Q: The target is glutathione peroxidase from Pseudoroseomonas: MSTDTPPDRLSSNPKSPHYDAAAIERGVGVRFKGVEKNNVDEYCVSEGWVRLTLGNSVDRKGNPMTMKLQGTVEPYFRDAG

The starting binder is an antibody Fv: VH: QVQLVESGGGVVQPGGSLRLSCAASGFTLSLNDMHWVRQVPGKGLEWVAIIKADESKKYYADSVQGRFTISRDNSKKTLFLRMNSLRAEDTAVYYCAKENGFIAGIMYWGQGTLVTVSS VL: DIQMTQSPSTLSASVGDRVTITCRASQGNVGFLAWYQQKPGKAPKLLIYKASYLKSGVPSRFSGSGSGTEFTLTITSLQPEDFATYYCQQGNPRSTFGQGTKVEIK

Where do they meet?

A: The site spans the target's Leu10 to Pro14, the helix holding Ile24 and Glu25, neighboring strands and loops, and the tail from Tyr76. Binder residues carry H: or L: for heavy or light chain, target residues have no prefix, and numbering is sequential along each chain. Structures and outcomes alike are computed rather than measured, with each effect drawn from comparing modelled interfaces.

Q: The first round pairs H:D54Y with L:Y49W. H:Asp54 rests against Glu36, and L:Tyr49 hydrogen-bonds to the Ser12 backbone. Would this variant bind less well than the parent sequence?

A: Yes, far less well, by prediction. H:Tyr54 bonds to Glu36 and Tyr76, but L:Trp49 loses the Ser12 bond. The missing hydroxyl may matter, though either mutation could be responsible.

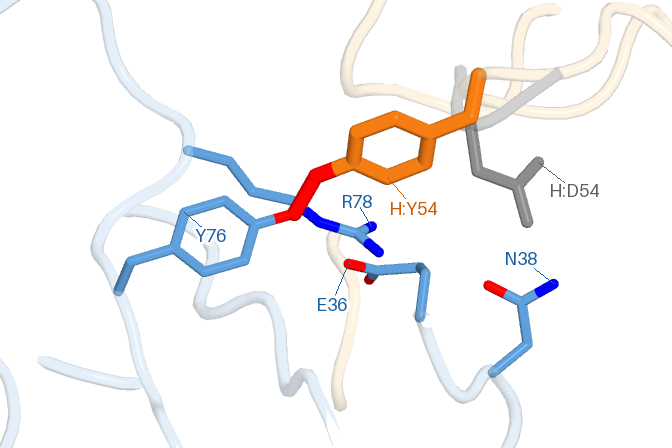
H:D54Y near Glu36 and Tyr76, with the old side chain gray, the new one orange and target residues blue. These views use one predicted model apiece and draw its polar contacts as dashes; the discussion ignores those that don't recur across predictions.

Q: H:Asn100 bonds to the backbone of Ile24 and Glu25, and H:Tyr108 to that of Glu25. Is H:N100K with H:Y108G an upgrade?

A: No, a predicted downgrade. The lysine keeps its Glu25 bond but not the one to Ile24, and the glycine loses contact. The hold on this helix probably loosens.

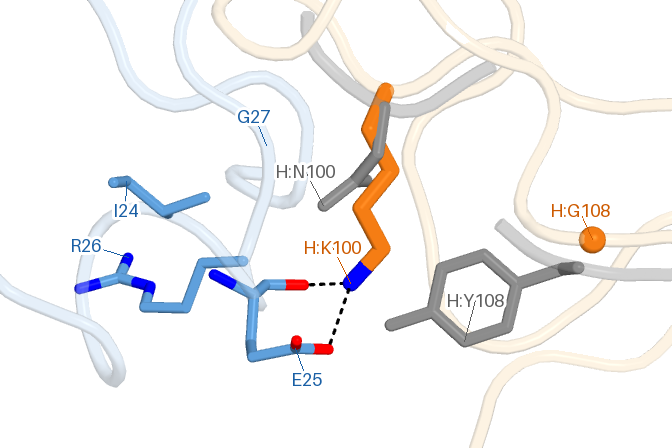
H:N100K and H:Y108G beside Ile24 and Glu25.

Q: What's the verdict on H:N100Y with L:Y49D, replacing the backbone partners of that helix and of Ser12?

A: Unfavorable: much weaker predicted binding. H:Tyr100 lies against Ile24 and Glu25 without bonding, and L:Asp49 has no steady contact. Losing both polar anchors likely explains it.

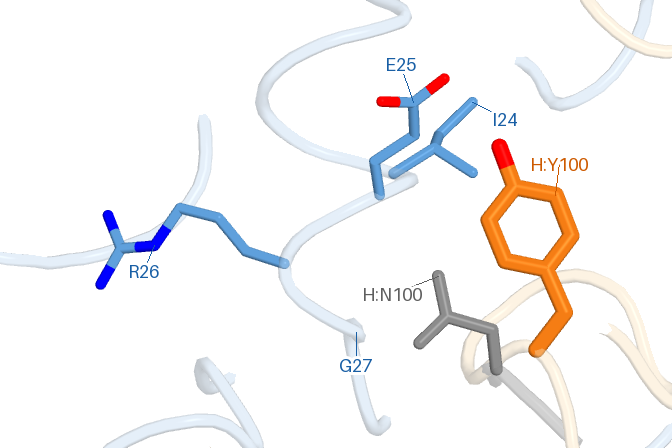
H:N100Y beside Ile24 and Glu25.

Q: H:Leu31 touches Tyr76 and Arg78, while L:Tyr53 covers Ser12 to Pro14 and Pro64 and bonds to Asp41. How does H:L31E with L:Y53L compare?

A: It is expected to bind far more weakly. Its placement is too uncertain to read contacts from. Leucine has neither tyrosine's flat ring nor its hydroxyl, a plausible but unproven cause.

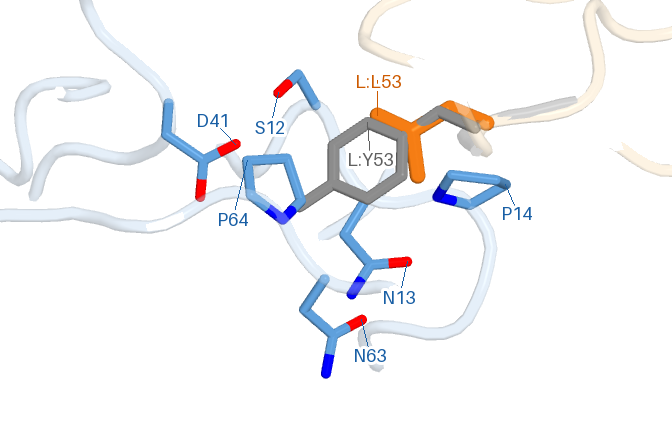
L:Y53L near Pro14, Asp41 and Pro64, with the variant laid onto the parent sequence's pose.

Q: H:Ala53 has no steady contact, and L:Val30 grazes Gly55 and Asn56. Does H:A53N with L:V30S hurt or help?

A: It helps in the model, and both enter the parent sequence. H:Asn53 bonds to Tyr76, while L:Ser30 only brushes Gly55. The added bond may be the gain, although H:Tyr108 loses its bond to Glu25.

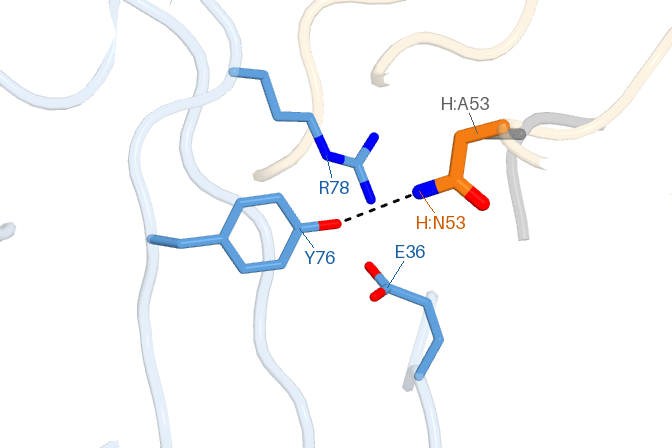
H:A53N near Tyr76.

Q: H:Met107 lies against Glu25, and L:Ser30 skims Gly55. Would H:M107I with L:S30D bind less well?

A: No, about as well, by prediction, so the parent sequence stands. The isoleucine loses contact and the aspartate stays marginal, suggesting that neither position bears much load.

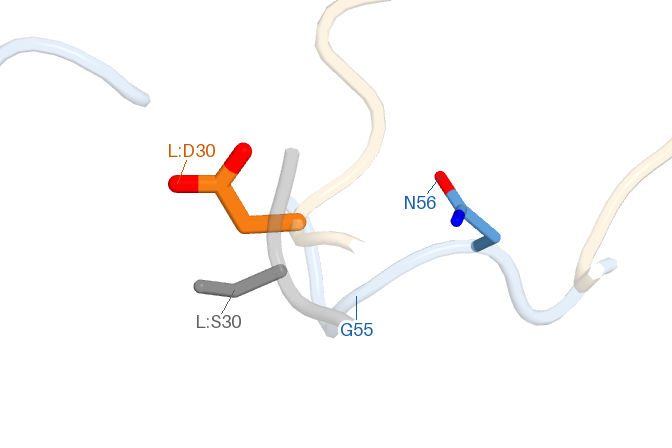
L:S30D near Gly55 and Asn56.

Q: Is H:N32I with H:M107D an upgrade? H:Asn32 bonds to the Arg78 backbone, and H:Met107 still touches Glu25.

A: No, a computed downgrade. Isoleucine touches Arg78 but cannot make that bond, the aspartate has no steady contact, and bonds from H:Asn53 and H:Asn100 to Tyr76 and Glu25 vanish. The lost amide or an acid near Glu25 could be responsible.

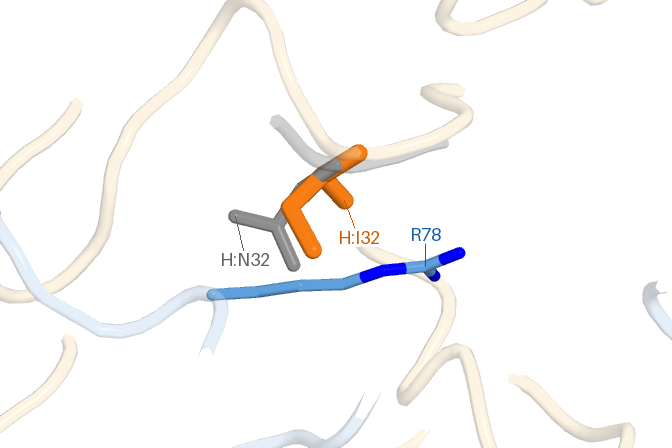
H:N32I beside Arg78.

Q: H:Phe102 nestles among Leu10, Ser11, Ser12, Ile24, Val28, Val30, Val40 and Tyr43, and L:Ser56 grazes Tyr19. What's the verdict on H:F102Q with L:S56E?

A: Unfavorable: weaker modelled binding. The glutamine reaches only Ile24 and Val28, while L:Glu56 bonds to Tyr19. A polar side chain probably serves this largely hydrophobic pocket poorly.

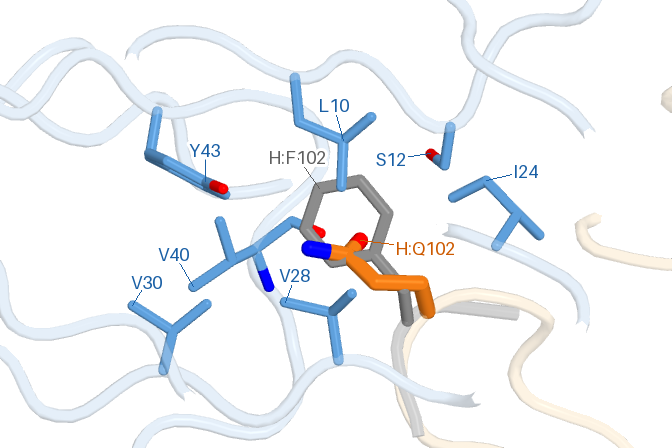
H:F102Q among Leu10, Ile24, Val28 and Tyr43.

Q: L:Tyr49 bonds to the Ser12 backbone and L:Ser52 to that of Gly62. Describe how L:Y49L with L:S52Q binds.

A: Far more weakly than the parent sequence, the model predicts. Neither new residue holds a contact, and L:Tyr53 loses Asp41 and Pro64. These neighbors seem to work as a unit.

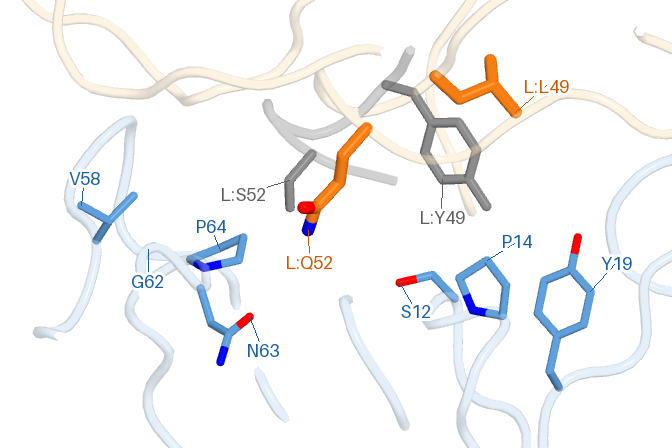
L:Y49L and L:S52Q near Ser12, Gly62 and Pro64.

Q: L:Phe32 rests on Asn39 and Thr53, and L:Ser56 is at the edge of Tyr19. Does L:F32L with L:S56T hurt or help?

A: Neither, as modelled. The leucine keeps only Asn39, and the threonine bonds to Tyr19. Small losses and gains may cancel.

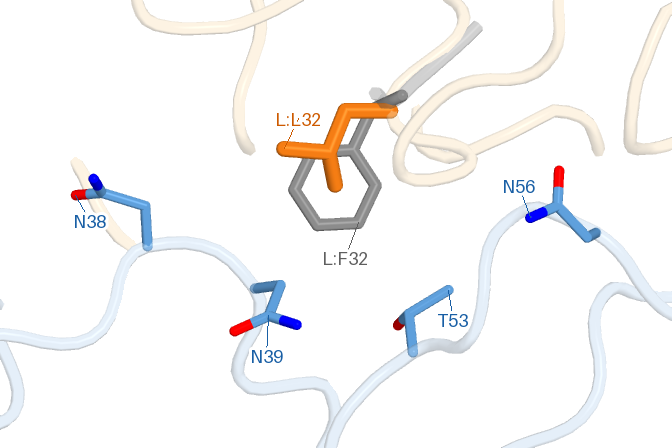
L:F32L near Asn39 and Thr53.

Q: H:Gly101 brushes Val28 and Arg78, and L:Ser52 bonds to Gly62. Would H:G101Y with L:S52L bind less well?

A: Yes, far less well, by prediction. The tyrosine reaches widely and bonds to the backbone of Lys37 and Asn38, but H:Asn53, H:Asn100 and H:Phe102 lose bonds. L:Leu52 trades its Gly62 bond for contact with Pro64. The ring may displace its neighbors, or the serine may be missed.

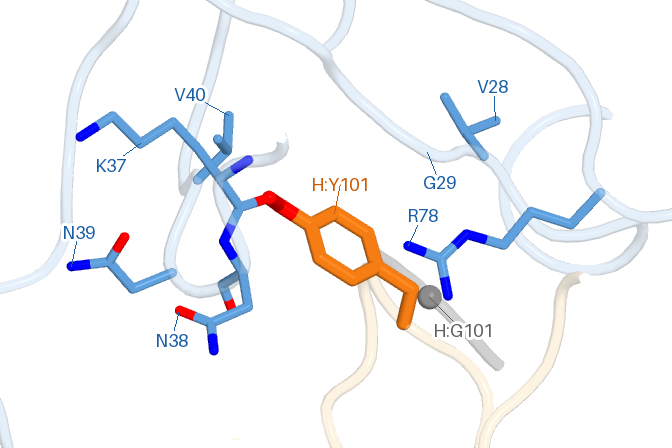
H:G101Y among Val28, Lys37, Asn38 and Arg78.

Q: Is H:L31K with L:K55Q an upgrade? H:Leu31 touches Tyr76 and Arg78, and L:Lys55 scarcely meets Glu25.

A: No, more of a predicted sidegrade. H:Lys31 still lies along Arg78 and bonds to the Ala80 backbone, while the glutamine has no steady contact. Lysine's long carbon chain may stand in for leucine.

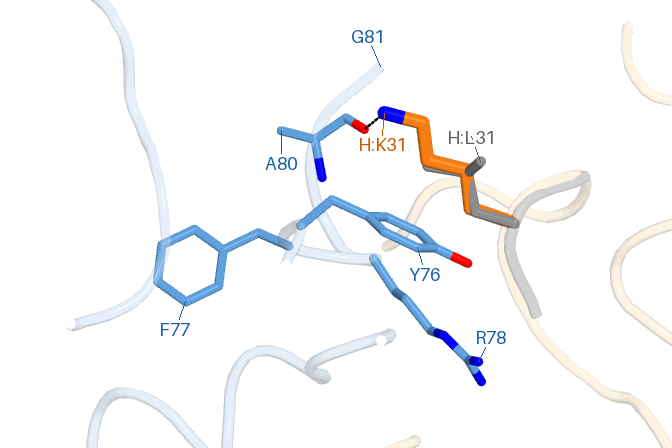
H:L31K near Arg78 and Ala80.

Q: H:Thr28 now bonds to the Ala80 backbone, and L:Phe32 meets Asn39 and Thr53. What's the verdict on H:T28I with L:F32L?

A: Indifferent: no real predicted change. The isoleucine touches Asp79 and Ala80 and makes a main-chain bond with Arg78, while the leucine keeps Thr53. The tail appears to accept different contacts.

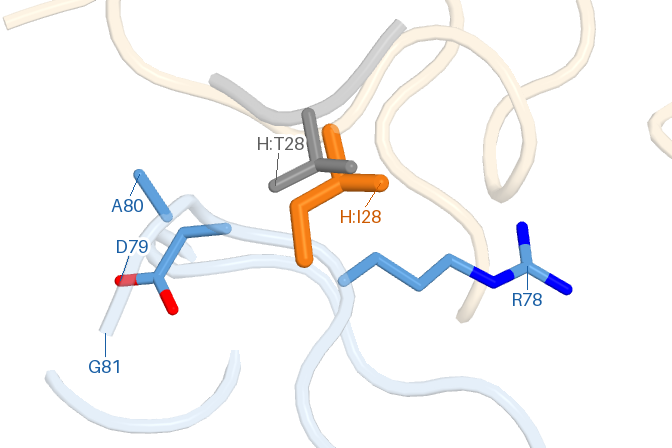
H:T28I along Arg78 to Gly81.

Q: H:Asn100 bonds to the helix backbone and H:Phe102 fills its pocket. How does H:N100Y with H:F102I compare?

A: It is predicted to bind more weakly. The tyrosine merely touches Glu25, and the isoleucine keeps only Leu10 and a main-chain bond with Val28. Being hydrophobic may not suffice without the ring's reach, though the lost asparagine could also contribute.

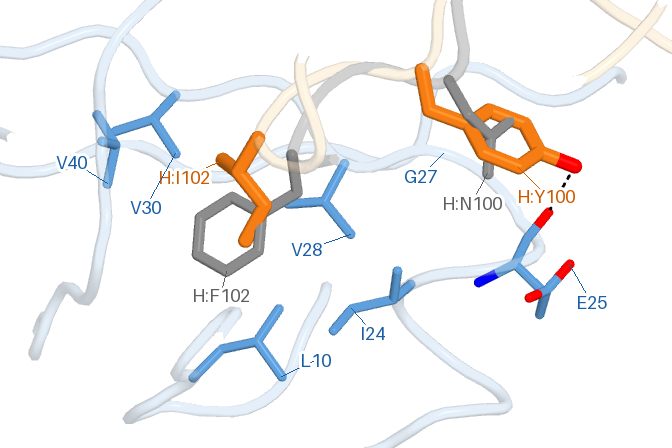
H:F102I and H:N100Y near Leu10, Glu25 and Val28.

Q: H:Asp33 grazes Asn38 and Arg78, and H:Gly101 grazes Val28 and Arg78. Does H:D33Y with H:G101T hurt or help?

A: It helps, by prediction, and both join the parent sequence. H:Thr101 bonds to Arg78 and the Val28 backbone, while H:Tyr33 stays peripheral. A compact hydroxyl bridging those residues plausibly outweighs the bonds lost from H:Asn100 to Glu25 and from H:Phe102 to Val28, but neither mutation is tested alone.

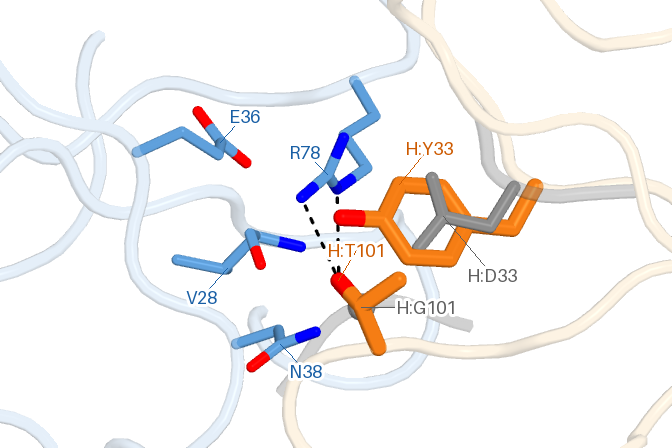
H:G101T and H:D33Y near Val28, Asn38 and Arg78.

Q: H:Thr28 now bonds to Gly81, and H:Ala104 has no steady contact. Would H:T28V with H:A104N bind less well?

A: No, about as well in the model. The valine touches Asp79 and Ala80, with a main-chain bond to Arg78. H:Asn104 bonds to the Asn38 backbone, but H:Thr101 loses its Val28 bond, perhaps an even trade.

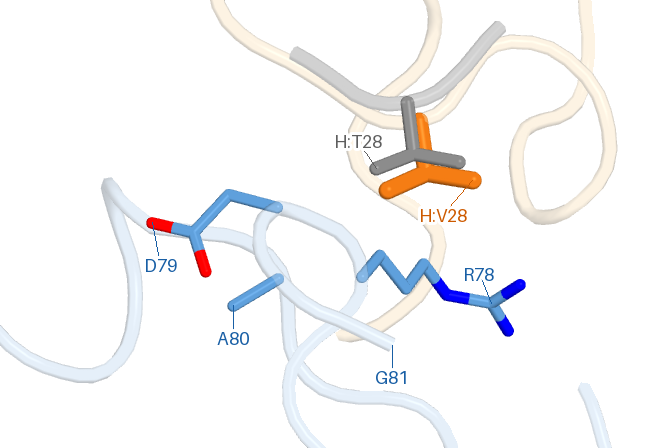
H:T28V along Arg78 to Gly81.

Q: Which design is best overall?

A: The one carrying H:D33Y, H:A53N, H:G101T and L:V30S, which has a confidently modelled interface and is predicted to bind better than the start: VH: QVQLVESGGGVVQPGGSLRLSCAASGFTLSLNYMHWVRQVPGKGLEWVAIIKNDESKKYYADSVQGRFTISRDNSKKTLFLRMNSLRAEDTAVYYCAKENTFIAGIMYWGQGTLVTVSS VL: DIQMTQSPSTLSASVGDRVTITCRASQGNSGFLAWYQQKPGKAPKLLIYKASYLKSGVPSRFSGSGSGTEFTLTITSLQPEDFATYYCQQGNPRSTFGQGTKVEIK

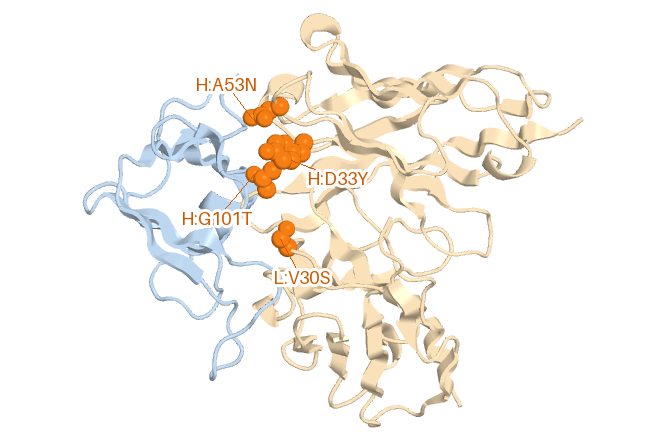
The final complex, with the target pale blue, the binder pale orange and side chains that differ from the start as orange spheres.

Q: What does this target want from a binder?

A: The predictions favor an aromatic ring, H:Phe102, in the pocket around Leu10, Val28 and Tyr43. Compact polar side chains suit its surroundings: H:Asn100 at the Ile24 backbone, H:Thr101 between Val28 and Arg78, H:Asn32 at Arg78 and H:Asn53 at Tyr76. On the light chain, they favor L:Tyr49 at Ser12, L:Tyr53 at Pro14 and Asp41, and the small L:Ser52. H:Thr28 and L:Phe32 tolerate aliphatic replacements.

They argue against shrinking the pocket ring, replacing those light-chain tyrosines, or adding large side chains at H:100, H:101 or L:52, even when new contacts appear. Since the mutations come in pairs, each single-position preference remains an inference.